# Shaping a minibinder against the ribonuclease VapC

Our target was the ribonuclease VapC from Candidatus Uhrbacteria, or possibly one domain of it. The site was a surface of helices and loops, and facing it was a minibinder of 63 residues.

Target sequence: MTYLLDTDVVIDHLRKRQRLHDEVIATGCGISMLSWGELAYGAQKSSFPETSMAVVDDFLRENGVALVELSREIMRAYAHERARLEKKGEGLDQFDLLIAATALAHSLILVTRNTKHFSRIEGLRLAGE

Starting binder: MTGEQAYAKMKELLEKALKEKGLEGFLKEAYEEAKRYLFGPGPVTEEEVQNAVEDIVEEIESR

This is the structural model for those sequences.
């Protein structure tokens, strides 16, 4: 697994706004539990919630997308980065910090539409899609 | 448009396209498939509606 997909990239793919590159899928990718929660929330708000949940599940299965669960290693990275950024007055949203911490703990490249937003996180590798 | 408006429009376009191709036997399946393109809350654009209809018709034709 090489890439961690941020929520916005997955939504763009599912809405046919901008497809994920075949290379990202083929090389190996996952999503954090936080992104799964956001996708599930989006599905619940859709016109057809049960169908939209199936779309999320099918996307993960059909593309071999790993679901990365929370762990103590992720939470250590989260705590470290949260404290560091707060000392600098540069805090981020907690969901974004946990997504970034997932990528840090697993040495993954975060694929996001919002690379400037995540660039404040030390050691995080980013790809824009 | 709202997801409900988009679904109604997609059904209209699917009915027209499939009848023109002699594939109206697939309408029920096409309507169910259309729901899968409506992930998330609105709004939905006209381009998204058109692209979804094209994808569904092409998939049915490939059978």

On the target, the site took in L14, R15 and K16, a helical stretch from E38 to K45, a loop from S46 to F48, and another helical stretch from T51 to D58. The binder met it with three helices and the loop between the second and third.

Every structure and outcome here was computed, and none was measured in the laboratory. Each round mutated the best binder so far, which I'll call the working design.

## Round 1: F39P

The prediction placed F39P far below the working design. In the binder's loop, F39 had nestled among target L14, R15, L39, G42, A43, S52 and V56, and with proline there, no reliable complex emerged. Proline removes the aromatic ring and constrains the backbone, and either could have been responsible.

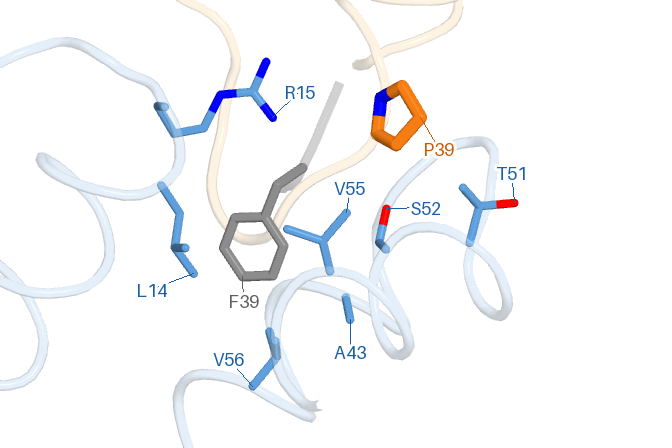
F39P near target L14, R15, A43 and V56, with the old side chain gray, the new one orange and target residues blue. These views use one predicted model apiece and draw its polar contacts as dashes; the description keeps to bonds found in a majority of the models.

## Round 2: L38F

Next door, L38F was predicted to be detrimental to binding. The loop's leucine had rested against target F48, whereas the variant could not be placed with confidence. Pairing two aromatic rings may sound attractive, but perhaps the larger, stiffer side chain did not fit.

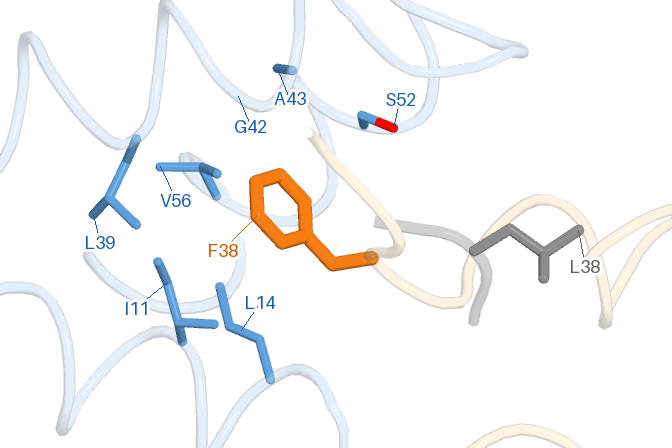
L38F, shown with target L14, L39, A43 and V56.

## Round 3: V44Q

V44Q came out as an affinity-reducing mutation in the calculation. The valine, further along the loop, had only grazed target R15, and glutamine made a hydrogen bond to it. So why a loss? Possibly the bond did not repay the cost of taking polar groups out of water and fixing a flexible side chain.

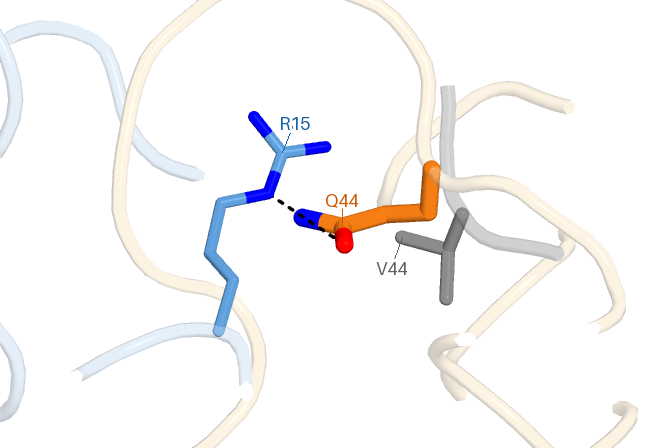
V44Q beside target R15.

## Round 4: K35Q

For K35Q, the result was a large loss in predicted binding. K35, in the binder's second helix, had lain against target F48 and T51, and glutamine left the binding mode uncertain. Lysine offers a long hydrocarbon stem as well as a charge, and that stem may have suited this patch.

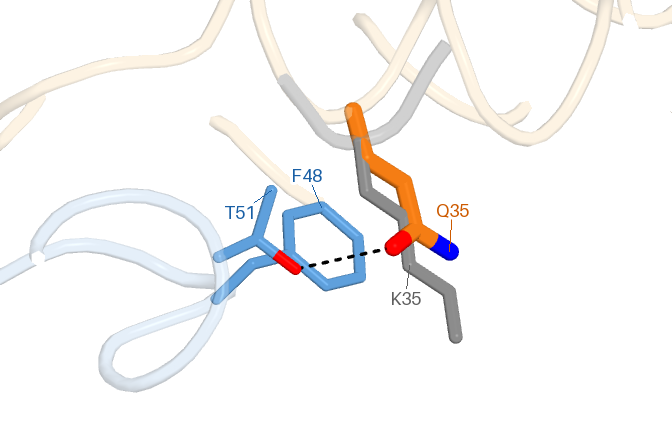
K35Q with target F48 and T51.

## Round 5: V44A

Weaker binding was computed for V44A. Alanine, like valine, only brushed target R15, but the contact with target G42 passed from binder F39 to P41. That suggested that valine helped set the shape of the loop.

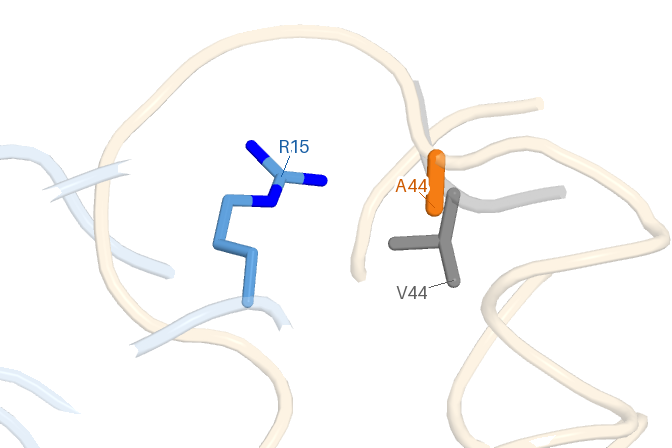
V44A beside target R15.

## Round 6: K35W

The modelled K35W variant looked like a much worse binder than the working design. Where lysine had leaned on target F48 and T51, tryptophan gave no dependable arrangement. With an amide and a bulky ring both disfavored, the position seemed to need lysine's slender reach, its charge, or both.

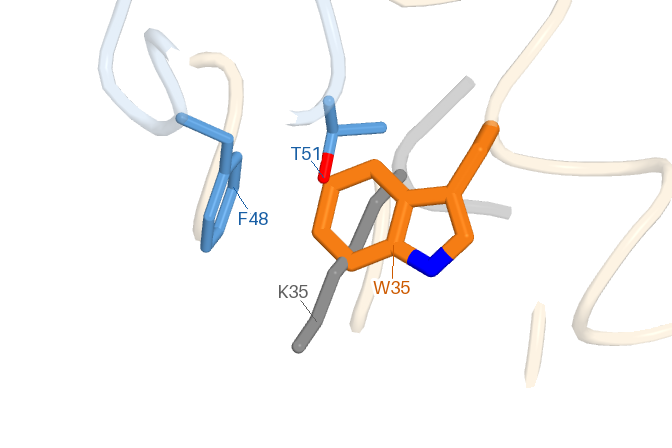
K35W with target F48 and T51.

## Round 7: E4D/P43R/D55S

The calculation put E4D/P43R/D55S far below the working design, which was still our starting sequence. E4, in the first helix, had skimmed target S47. P43, in the loop, had made a backbone hydrogen bond to target R15, and D55, in the third helix, a salt bridge with target K16.

The variant had no trustworthy placement. Adding an arginine and removing an acid near basic target residues could have hurt, but this round could not separate the mutations.

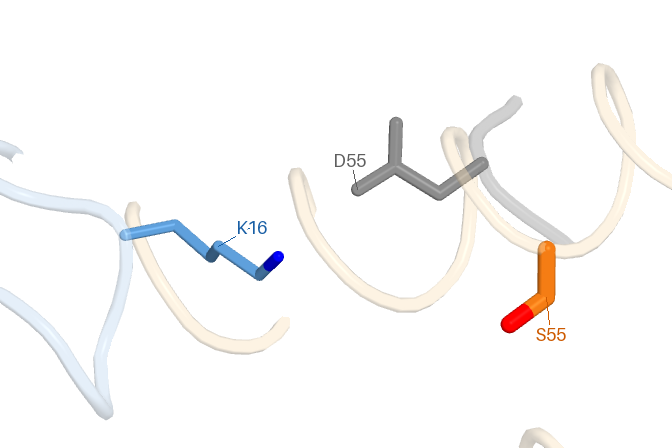
D55S near target K16, with the variant laid onto the earlier design's pose.

## Round 8: F39Y

Applied to this binder, F39Y was predicted to benefit binding, and it entered the working design. Tyrosine kept all of phenylalanine's packing, while adding a hydrogen bond to the backbone of target L39 and a backbone hydrogen bond to target R15. The likely explanation was that the ring still filled the pocket while its hydroxyl found a polar partner.

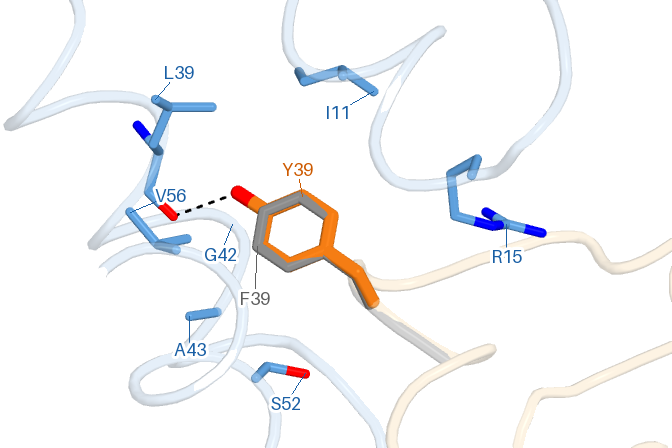
F39Y among target R15, L39, G42, A43, S52 and V56.

## Round 9: E4D

On its own, E4D was an affinity-enhancing mutation in the prediction, and it was carried forward. In the design containing Y39, E4 already made hydrogen bonds to target S47, including one through the backbone, and aspartate made the same ones. A shorter side chain may be easier to hold still, but the contacts did not explain the gain.

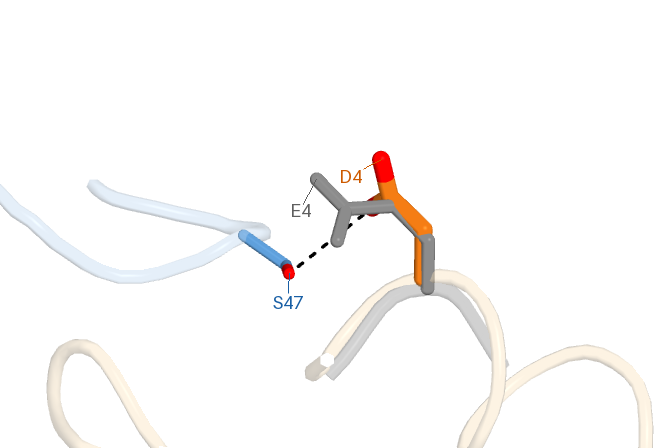
E4D beside target S47.

## Round 10: Y39V

Y39V brought a large predicted loss relative to the working design. Tyrosine had supplied both packing and hydrogen bonds, and with valine no convincing complex formed. Valine is hydrophobic but short, so, taken with the proline result, this suggested that the pocket needed the reach of an aromatic ring.

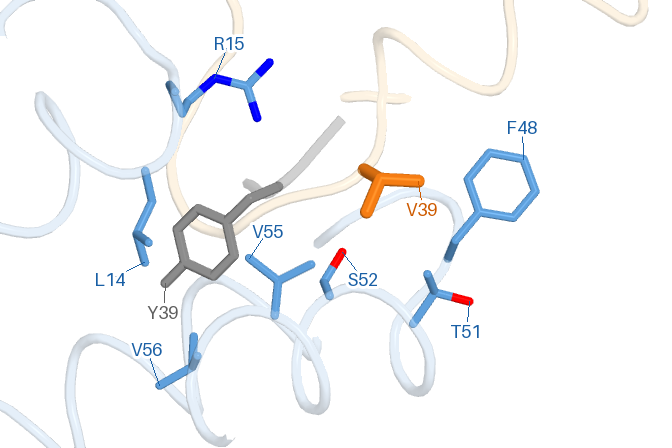
Y39V, shown with target L14, R15, F48, S52 and V56.

## Round 11: Y7L/G40Q/P43Y

Much weaker binding was computed for Y7L/G40Q/P43Y. Y7, in the first helix, had rested on target F48. In the loop, G40 had lightly touched target G42, K45, S46, S47 and S52, and P43 had bonded through its backbone to target R15.

The variant's position on the target was unresolved. Replacing glycine and proline may have reshaped the loop, though losing the ring at position 7 could also have mattered.

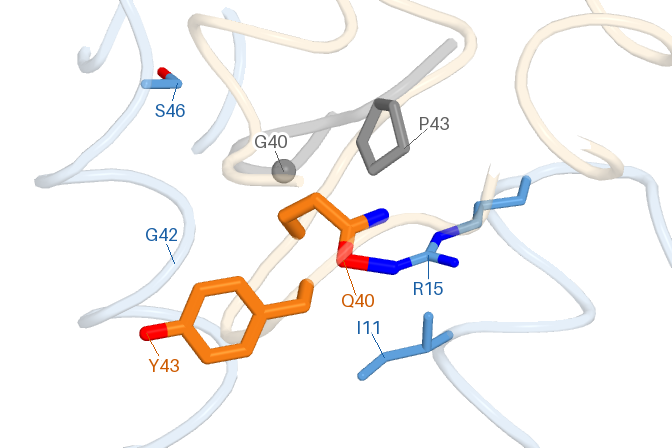
G40Q and P43Y with target I11, R15, G42 and S46.

## Round 12: P41D

In the model, P41D looked like a far worse binder than the working design. The loop's proline had sat against target K45, and aspartate kept that contact and added a salt bridge. The contacts alone would have misled us here. Perhaps, in this sequence, an exposed charge pair could not make up for proline's rigidity.

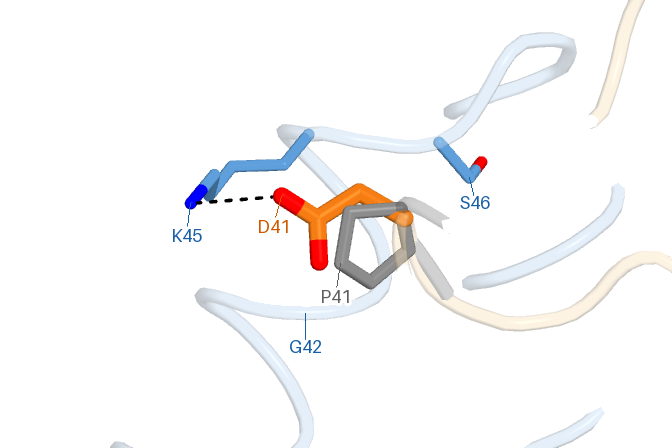
P41D with target G42, K45 and S46.

## Round 13: R36D/L38Y/E48T

Predicted binding for R36D/L38Y/E48T fell far below that of the working design. R36, in the second helix, had lain along target T51 and V55 and paired with target D58. L38 had touched target F48, and E48, in the third helix, had formed salt bridges with target R15 and R17.

No clear binding mode remained. Putting an acid opposite target D58 was one plausible cause, but none of these mutations was tested alone.

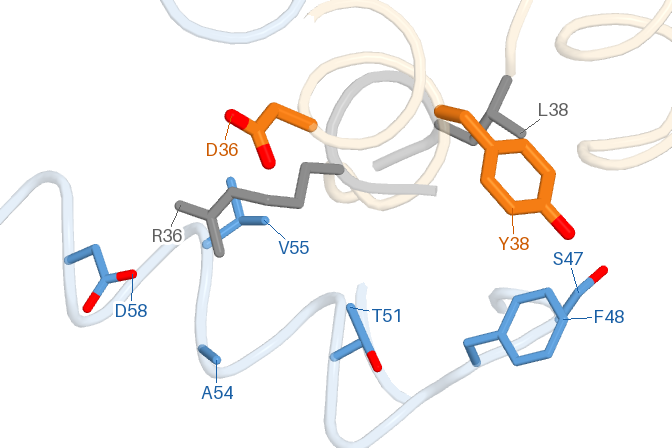
R36D and L38Y with target F48, T51, V55 and D58.

## Round 14: F26Y

F26Y was predicted to be roughly neutral for binding, and it was not kept. Neither ring at this second-helix position made lasting contact with the target, so the added hydroxyl presumably had little to offer.

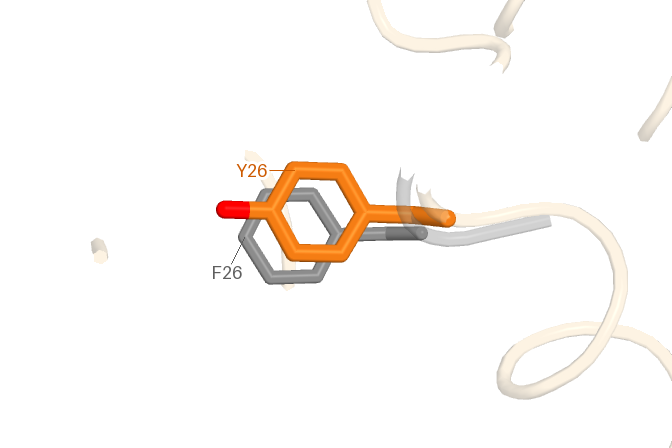
F26Y, with no target residue close enough to draw.

## Round 15: Y37W/P41D/E48Y

Together, Y37W/P41D/E48Y enhanced the computed affinity, and all three joined the working design. In the second helix, W37 lay against target K16, as tyrosine had. D41 again kept the contact with target K45 and added a salt bridge. Y48 traded glutamate's salt bridges to target R15 and R17 for packing against target R15 and K16.

Aromatic rings can lie along arginine and lysine side chains, which may explain the gain. But remember that P41D alone had fared very poorly. We could not tell whether it now helped or was simply outweighed, so the credit went to the combination.

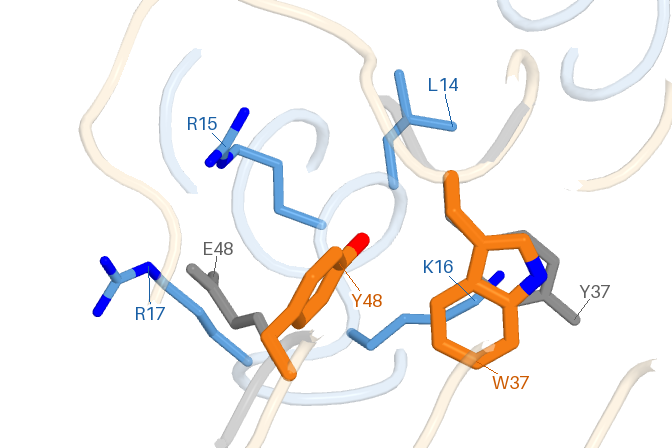
E48Y and Y37W with target L14, R15, K16 and R17.

## Round 16: G25E

For G25E, the outcome was a large loss in modelled binding. Neither residue at this second-helix position had a stable contact with the target, so the interface offered no explanation. Glycine may have allowed a backbone shape or tight fit that the binder's own fold required.

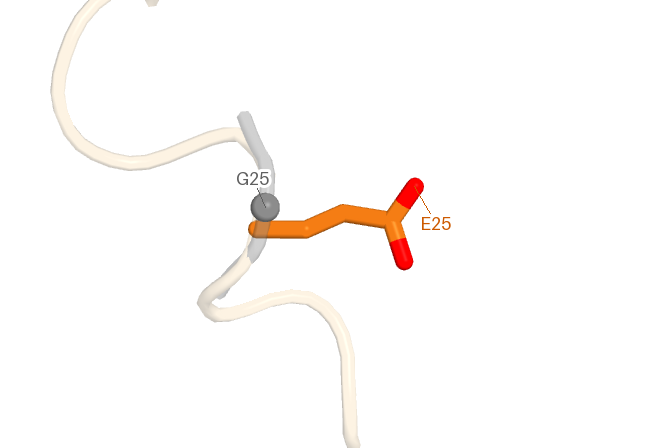
G25E, with no target residue near enough to show.

## Round 17: M10I

Essentially unaltered binding was computed for M10I, and the working design stayed as it was. This first-helix position had no persistent target contact before or after. Elsewhere, binder G40 gained a backbone hydrogen bond to target S46, without evident benefit.

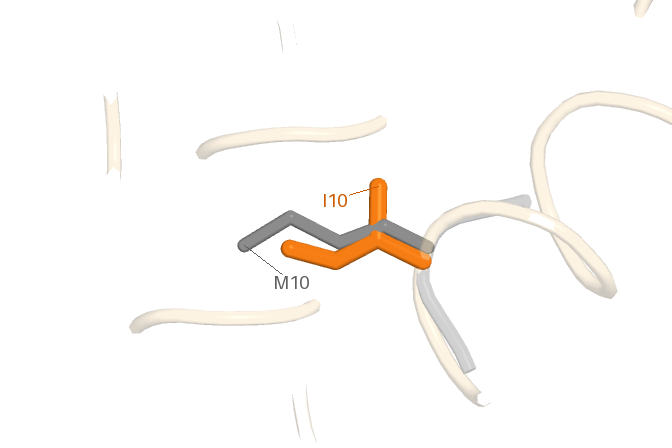
M10I, with no target residue within drawing range.

## Round 18: E54D

By prediction, E54D looked like neither a better nor a worse binder, and it was left behind. The mutation preserved the charge at a third-helix position where neither acid steadily engaged the target.

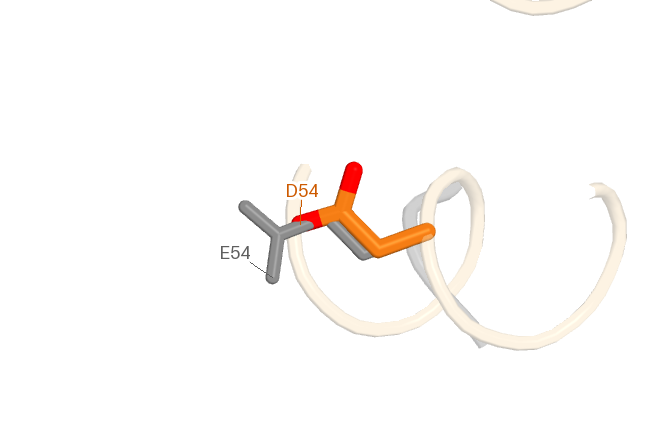
E54D, with no target residue close enough to appear.

## Round 19: A8K/K11V/G25E

The prediction placed A8K/K11V/G25E far below the working design. None of these positions, two in the first helix and one in the second, held a target contact before or after. Yet binder D4 lost its backbone hydrogen bond to target S47, and binder D41 gave up its packing and salt bridge with target K45 and settled against target S46.

The effects may have travelled through the fold. G25E had been very damaging alone, so the part played by the other two remained unknown.

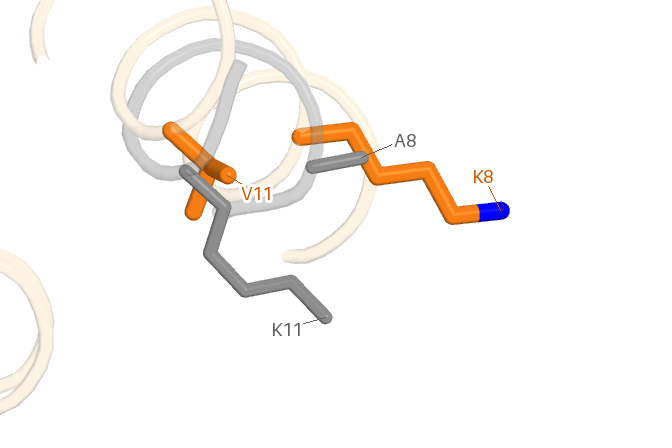
A8K and K11V, with no target residue near enough to draw.

## The final design and what this target wanted

The best design overall came from round 15 and carried E4D/Y37W/F39Y/P41D/E48Y. It was predicted to bind far better than the start, and its interface was modelled with confidence.

Final binder: MTGDQAYAKMKELLEKALKEKGLEGFLKEAYEEAKRWLYGDGPVTEEYVQNAVEDIVEEIESR

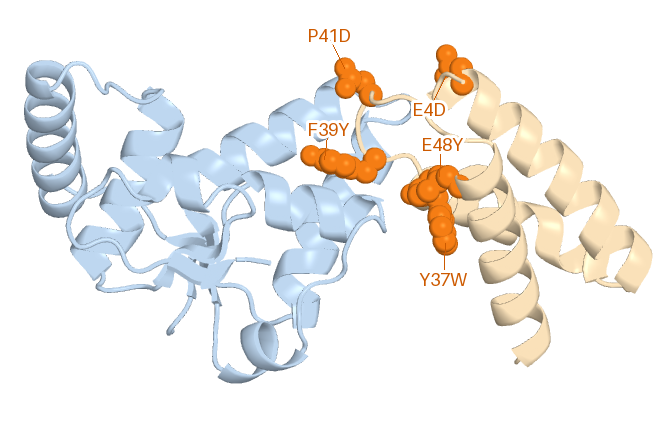
The whole final complex, with the target pale blue, the binder pale orange and side chains that differ from the start as orange spheres.

So what did the predictions favor? At the center, they favored an aromatic ring at binder position 39, with tyrosine the best of those tried, filling the pocket and bonding to the target's backbone. Around target F48, they favored keeping lysine at 35 and leucine at 38, with Y7 alongside. Facing target S47, aspartate at 4 was preferred to glutamate.

Against target R15, K16 and K45, the favored set was W37, Y48 and D41, two aromatics and an acid supported only as a combination. Binder R36 and P43 also held contacts, although, like Y7 and G40, they were changed only in groups.

The predictions argued against proline or valine at 39, glutamine or tryptophan at 35, phenylalanine at 38, alanine or glutamine at 44, and P41D alone. They also favored leaving glycine at 25, away from the interface. Throughout, a new hydrogen bond or salt bridge was no guarantee of tighter predicted binding, and the favored designs kept the loop's aromatic ring seated in its pocket.